Engineer: A binder at this site has to satisfy backbone hydrogen-bonding groups along a strand while fitting a surface that mixes greasy, polar and charged side chains. The target is 2-isopropylmalate synthase from Betaproteobacteria, possibly just one domain of it.

The target sequence is: MNAEGAEHQDNQFQFISLAQQSETGERPHASVVFSNAGREIKASSDGNGPVDASFKAIESEVKSGAEMVLYSVNAISGSTESQGEVTVRLQRSGRVVNGVGADPDIVVASAKAYLSALNKLHSNQEVVAAQG

The starting minibinder, our first template, is: QRNRRGVRYRRFGNTRVYAYFDDEDKVYADIIYEDPRTGEEDTNEAELVGNTLTFSKFPSYPDQELINFLFEFMKEVEKER

Computed backbone of the complex, before any changes:
Amino acid sequence: MNAEGAEHQDNQFQFISLAQQSETGERPHASVVFSNAGREIKASSDGNGPVDASFKAIESEVKSGAEMVLYSVNAISGSTESQGEVTVRLQRSGRVVNGVGADPDIVVASAKAYLSALNKLHSNQEVVAAQG
Amino acid sequence: QRNRRGVRYRRFGNTRVYAYFDDEDKVYADIIYEDPRTGEEDTNEAELVGNTLTFSKFPSYPDQELINFLFEFMKEVEKER
């Protein structure tokens, strides 16, 4: 148990910004800025696509150890501005949580969904332990 | 293995998509991405239900344009089944 085990917040991880690059002949790259309990974190990674790179960037800093077991996209109908809603399901130590994120840019929606799921892993960890 | 009925094919950049419906009239796509640097292929499958695309495994390649293409193409198959 680390010294920080006494503090859990539903919004511990909050999305701030995302930049992505895809150049011919280079691996996709993403830089994600998010806060961890108020502390700004700048994470980056290459990946097999911009969503993959974003997830790897976040995981490289959070190191949750969770496995993604579902990825789905719900297109919110609209003629002028499409808005995608991404659901990410993470599993760790027999616990399963869903995170949801929405944005006109699917890469951003995905990063928000991932951080949302990570917040639920933190929050539900304390609740599950209290019930036994 | 599911039966593939009414298979239609389209290419989107480095991605080949075979959209079809099964014996229960559910709409799927087999998605084959070819990495242009290595020639290696990554395969996946997605199901369309209403306005929701669900992938069988984490897809490493999505970007907005591919997601838009998949919705558009698979909805065409859905209307014609």

Analyst: All the structures and binding effects here come from computation, and none from measurement.

Engineer: In which direction does histidine in place of the binder's Phe71 push binding?

Analyst: Sharply downward, as predicted. From the binder's first helix, Phe71 rests on the target's Val73 and Ala75. Histidine leaves both for target Ser77 and Gly78, hydrogen bonding to the latter's backbone. That polar contact apparently cannot replace the nonpolar packing.

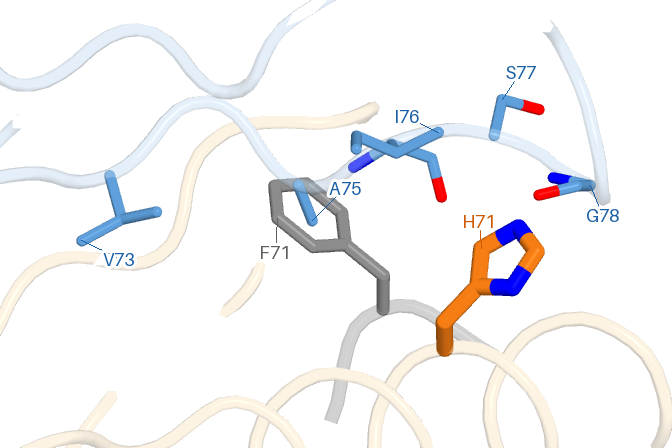
Histidine in place of binder Phe71 near target Val73, Ala75, Ser77 and Gly78, with the old side chain gray, the new one orange and target residues blue. Only one of the repeated predictions is pictured each time, with dashes for its possible hydrogen bonds; the text goes by what most predictions agree on, which may be fewer bonds.

Engineer: How is binding affected by threonine in place of the binder's Ser60?

Analyst: Positively, in the model, so this becomes the template. Both versions of this loop residue touch target Asn48 and Asp52 and make a backbone hydrogen bond with Gly49. The unchanged contacts don't explain the gain, though threonine's branching may steady the loop.

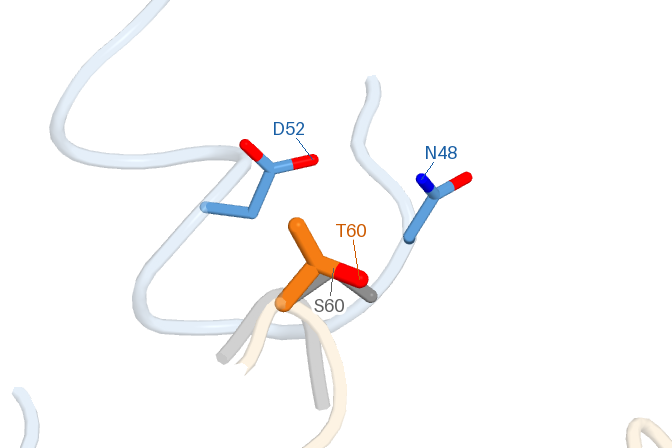
Threonine in place of binder Ser60, beside target Asn48 and Asp52.

Engineer: Is phenylalanine in place of the binder's Arg37 worth it?

Analyst: Probably, yes. A gain in binding is predicted, and the edit joins Thr60 in the template. Arginine, in a binder loop, hydrogen bonds to the backbone of target Gly25 and Glu26. Phenylalanine gives up those bonds and lies across Gly25, Glu26 and Arg27, while binder Asp35 gains a salt bridge to that arginine. Removing a positive charge beside target Arg27 may help.

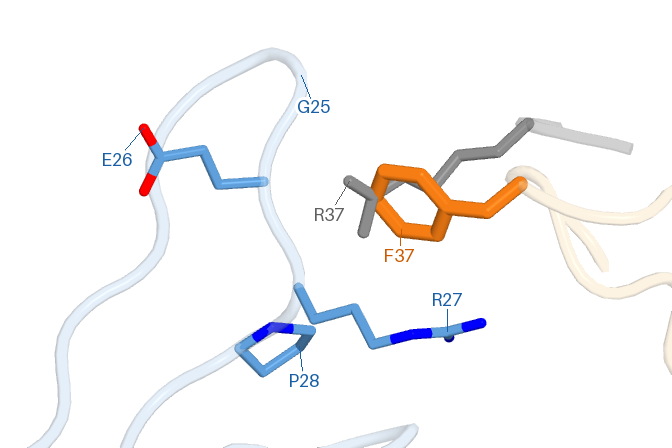
Phenylalanine in place of binder Arg37, with target Gly25, Glu26 and Arg27.

Engineer: Is tryptophan in place of the binder's Phe71 predicted to improve on the template?

Analyst: No, it is a step backward. Tryptophan keeps target Ala75 but loses Val73, as histidine does. The larger ring seems to fit this patch less well, despite new packing between binder Thr52 and target Asn74.

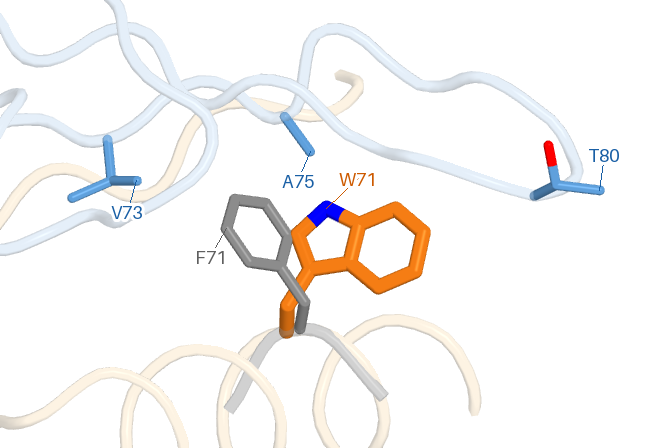
Tryptophan in place of binder Phe71, near target Val73 and Ala75.

Engineer: Which way does asparagine in place of the binder's Leu53 move binding?

Analyst: Steeply downward, by prediction. This residue sits in the binder strand that pairs with the target, and its backbone bonds to target Ser72 and Val73 survive. However, binder Thr54 slips off target Ser72, and binder Thr60 off target Asp52. Leucine may support the strand's position in a way that a polar amide cannot.

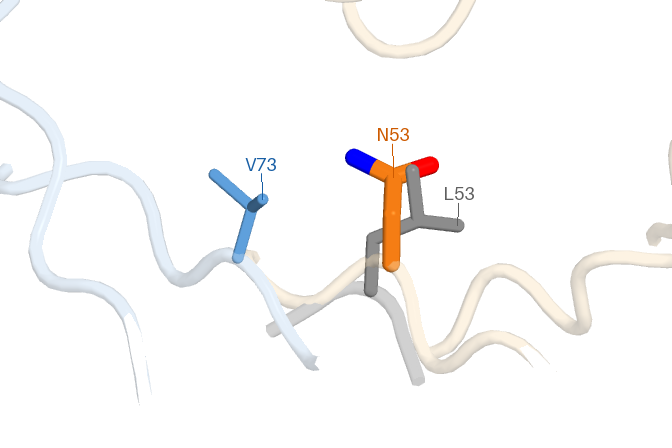
Asparagine in place of binder Leu53, beside target Val73.

Engineer: What does methionine in place of the binder's Lys75 do to binding?

Analyst: It is predicted to weaken it greatly. Neither side chain at this helix position touches the target steadily, so direct contacts give no explanation. Farther off, binder Phe58 loses target Val51 and Asp52, and binder Thr60 loses a hydrogen bond that it makes to target Asn48 in the template.

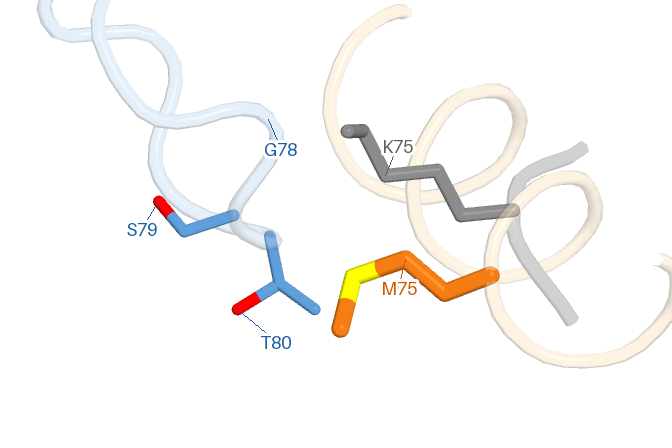
Methionine in place of binder Lys75, with the old binder laid onto the new pose and target Gly78, Ser79 and Thr80 shown.

Engineer: Would glutamate in place of the binder's Phe58 pay off?

Analyst: Probably not; binding is predicted to fall a long way. Phe58 reaches from a loop into a mostly hydrophobic pocket formed by the target's Val51, Asp52, Phe55, Met68 and Tyr71. Glutamate keeps only the Met68 packing and brings its negative charge close to Asp52. Lost burial and repulsion probably both contribute.

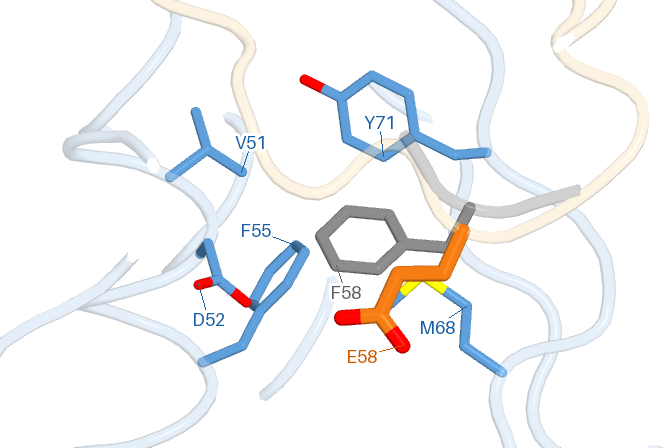
Glutamate in place of binder Phe58, among target Val51, Asp52, Phe55, Met68 and Tyr71.

Engineer: Does tyrosine in place of the binder's Phe58 beat the template?

Analyst: No, the prediction is a large step backward. Tyrosine hydrogen bonds to target Asp52 and still touches target Phe55 and Met68, but it loses Val51 and Tyr71. Binder Thr60 also comes away from target Asn48. Accommodating the hydroxyl may draw the ring out of its seat.

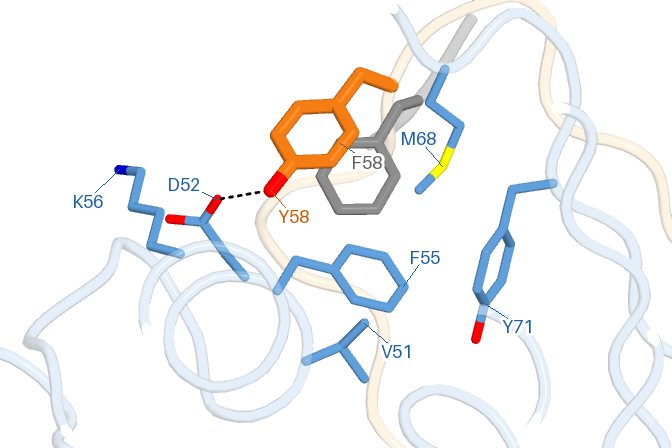
Tyrosine in place of binder Phe58, among target Val51, Asp52, Phe55, Met68 and Tyr71.

Engineer: Where does tyrosine in place of the binder's Phe37 take binding?

Analyst: Downward, in the model. Tyrosine stays on target Glu26 and Arg27 and adds a hydrogen bond to the Glu26 backbone, but no longer covers Gly25. The bond may not make up for the lost coverage.

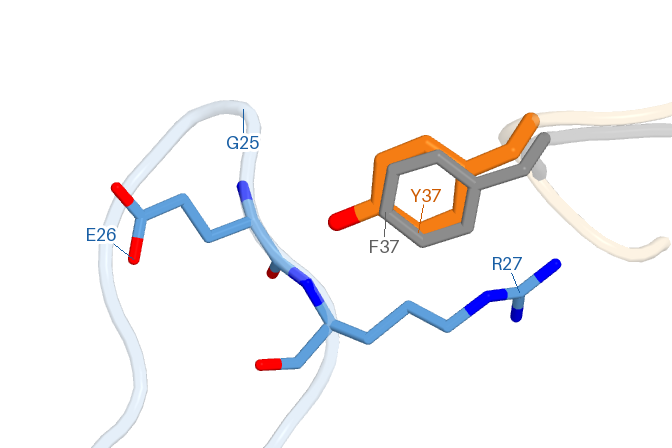
Tyrosine in place of binder Phe37, beside target Gly25, Glu26 and Arg27.

Engineer: How does binding respond to histidine in place of the binder's Gln64?

Analyst: Very negatively, as computed. Gln64, in the first helix, lies against target Ile106 and hydrogen bonds to its backbone. Histidine only grazes target Pro104 and Ile106, and binder Thr60 loses target Asn48. The rigid ring probably cannot match the reach of glutamine's flexible amide.

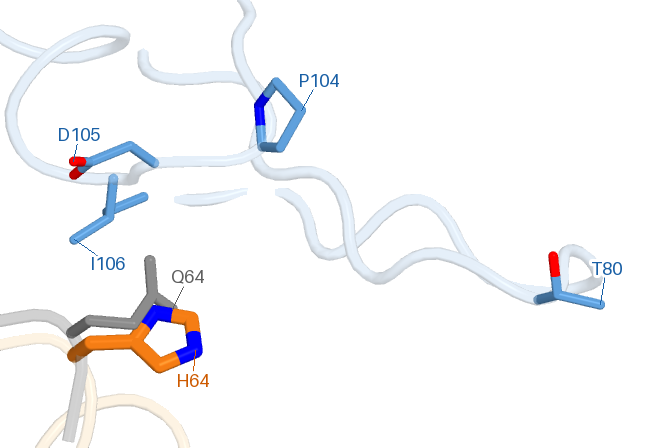
Histidine in place of binder Gln64, near target Pro104, Asp105 and Ile106.

Engineer: Is tryptophan in place of the binder's Asp63 worth having?

Analyst: Probably not; a large drop in binding is expected. Asp63, in the loop just before the helix, touches target Pro50. Tryptophan settles on target Tyr71 and Val73 instead, while binder Phe58 loses target Val51 and Tyr71. The new ring appears to gain its contacts at the expense of the pocket.

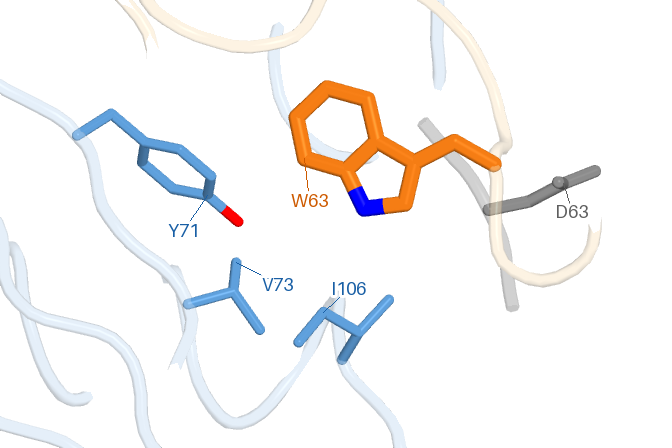
Tryptophan in place of binder Asp63, with the old binder laid onto the new pose and target Tyr71, Val73 and Ile106 shown.

Engineer: Would tryptophan in place of the binder's Phe37 be an improvement?

Analyst: No, it is predicted to be much worse. Phenylalanine spans the target loop from Gly25 to Arg27, whereas tryptophan touches only Arg27. The bulkier ring presumably cannot lie along the loop in the same way.

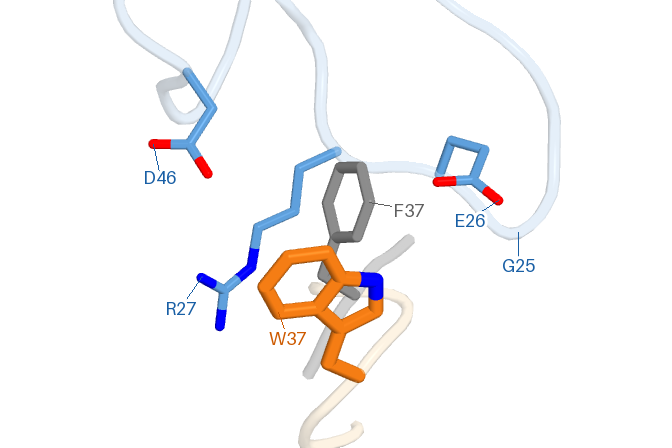
Tryptophan in place of binder Phe37, with the old binder laid onto the new pose and target Gly25, Glu26 and Arg27 shown.

Engineer: In which direction does glutamate in place of the binder's Asp35 push binding?

Analyst: Far downward, the prediction says. From the binder's third strand, Asp35 forms the salt bridge with target Arg27. Glutamate has the same charge but finds no steady partner, and binder Phe58 loses target Val51 and Asp52. The bridge seems to depend on side-chain length as well as charge.

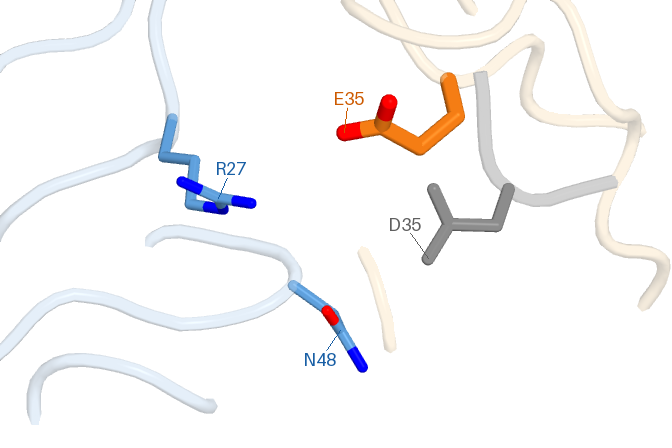
Glutamate in place of binder Asp35, near target Arg27 and Asn48.

Engineer: How is binding affected by leucine in place of the binder's Phe58?

Analyst: Negatively, and by a wide predicted margin. Leucine reaches target Phe55 and Met68 but misses Val51, Asp52 and Tyr71. Glutamate and tyrosine also lose Val51 and Tyr71, which suggests that the pocket needs a broad, wholly nonpolar ring to span it.

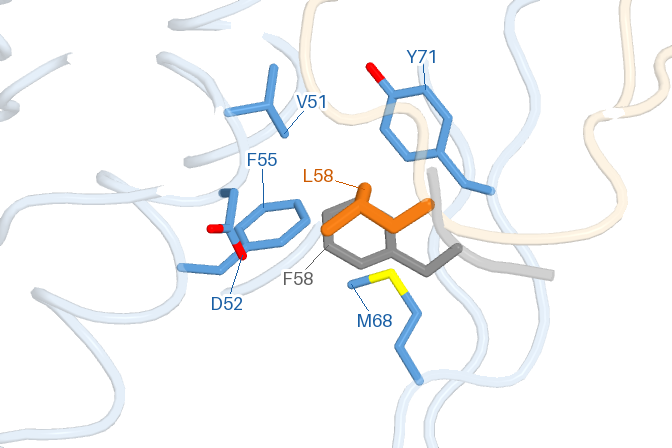
Leucine in place of binder Phe58, among target Val51, Asp52, Phe55, Met68 and Tyr71.

Engineer: Is phenylalanine in place of the binder's Tyr33 worth it?

Analyst: Not for binding; no real change is expected, so the template keeps tyrosine. On the third strand, Tyr33 just brushes target Asn48, and phenylalanine sits more firmly against it. The hydroxyl seems to matter little at this fringe of the interface.

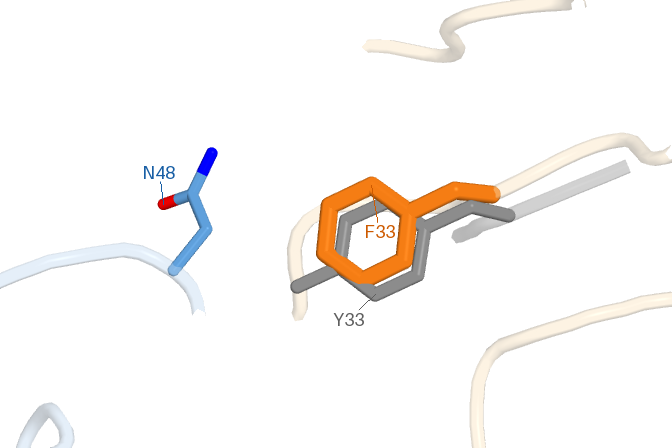
Phenylalanine in place of binder Tyr33, beside target Asn48.

Engineer: Does glutamine in place of the binder's Phe71 improve on the template?

Analyst: No, it is a major predicted setback. Glutamine loses target Val73 and only skims Ala75 and Ser77. The binder shifts on the target, with losses as distant as binder Phe37's contact with target Gly25. Every replacement for Phe71 has given up Val73, so that packing probably helps hold the pose.

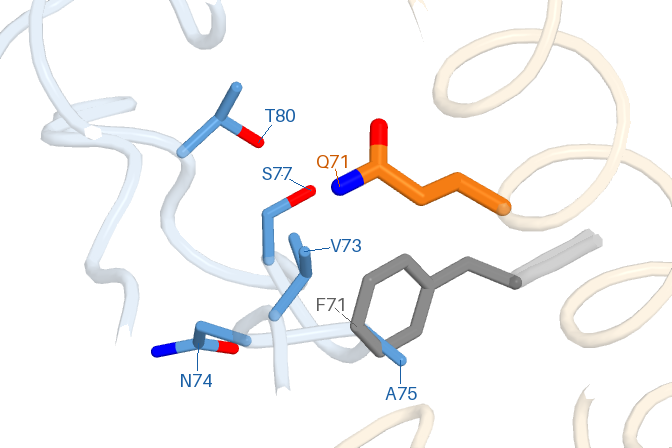
Glutamine in place of binder Phe71, near target Val73, Ala75 and Ser77.

Engineer: Which way does valine in place of the binder's Pro62 move binding?

Analyst: Upward, by prediction, and it joins Thr60 and Phe37 in the template. In this loop, proline makes only glancing contact with target Gly49, Pro50 and Val51. Valine nestles against target Val51 and Tyr71, plausibly extending the hydrophobic cluster around binder Phe58. Binder Asn51 also gains packing on target Ala75.

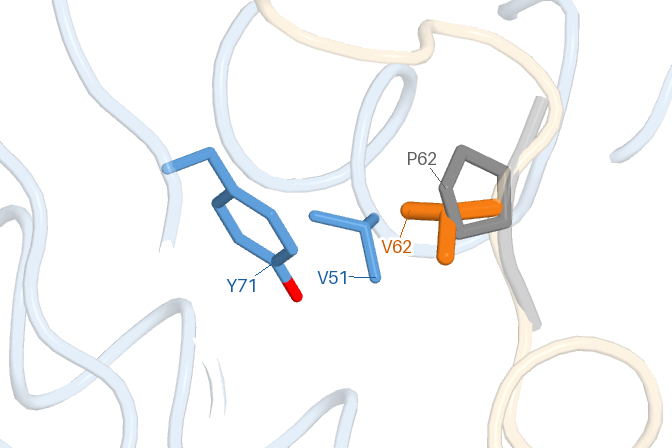
Valine in place of binder Pro62, with target Val51 and Tyr71.

Engineer: On this template, what does tyrosine in place of the binder's Phe37 do to binding?

Analyst: Very little, in the model, and phenylalanine stays. Tyrosine again hydrogen bonds to the backbone of target Glu26, but this time it covers Gly25 along with Glu26 and Arg27. That may be why the earlier penalty disappears. In neither round does the added bond bring a gain.

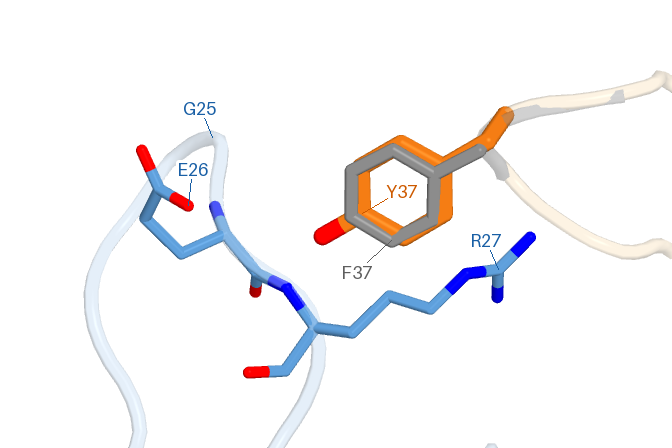
Tyrosine in place of binder Phe37 on the Val62 template, beside target Gly25, Glu26 and Arg27.

Engineer: Would tryptophan in place of the binder's Val62 pay off?

Analyst: Probably not; binding is predicted to fall sharply. Tryptophan hydrogen bonds to target Tyr71 and lies on Tyr71 and Val73, but abandons Val51. It is probably too large for the space that valine fills.

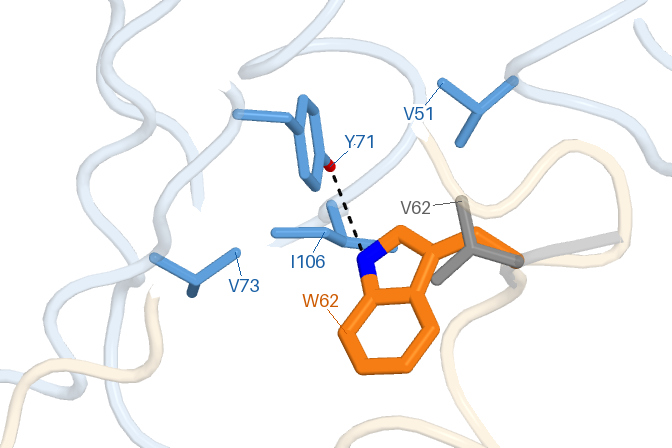
Tryptophan in place of binder Val62, near target Val51, Tyr71 and Val73.

Engineer: Which design comes out best overall?

Analyst: The one carrying Phe37, Thr60 and Val62. It is predicted to bind far better than the starting design, and its interface is modelled with confidence.

Its sequence is: QRNRRGVRYRRFGNTRVYAYFDDEDKVYADIIYEDPFTGEEDTNEAELVGNTLTFSKFPTYVDQELINFLFEFMKEVEKER

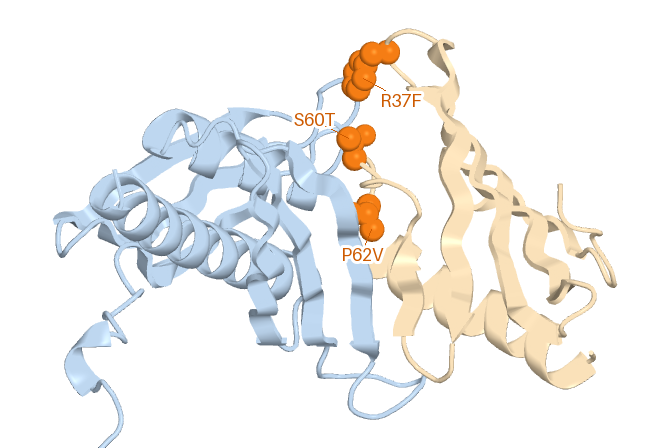
The whole final complex, with the target pale blue, the binder pale orange and the side chains that differ from the start as orange spheres.

Engineer: What does this target want from a binder?

Analyst: The predictions favor a strand, binder Asn51 to Phe55, paired through its backbone with target Tyr71 to Ala75, with leucine kept at binder position 53. They favor phenylalanine at binder position 58 for the pocket between target Val51 and Tyr71, a compact valine beside it at 62, and another phenylalanine at 71 over target Val73 and Ala75.

Around that core, they favor binder Thr60 against target Asn48 and Asp52, and binder Gln64 reaching the backbone of target Ile106. The target's Gly25 to Arg27 loop is best served by binder Phe37, with the short Asp35 bridging to the arginine. Binder Asp63 and Lys75 are best left in place, although the contacts don't explain the lysine's role.

The predictions argue against tryptophan at binder positions 37, 62, 63 and 71, against a negative charge in the pocket beside target Asp52, and against trading well-fitted nonpolar packing for a new hydrogen bond.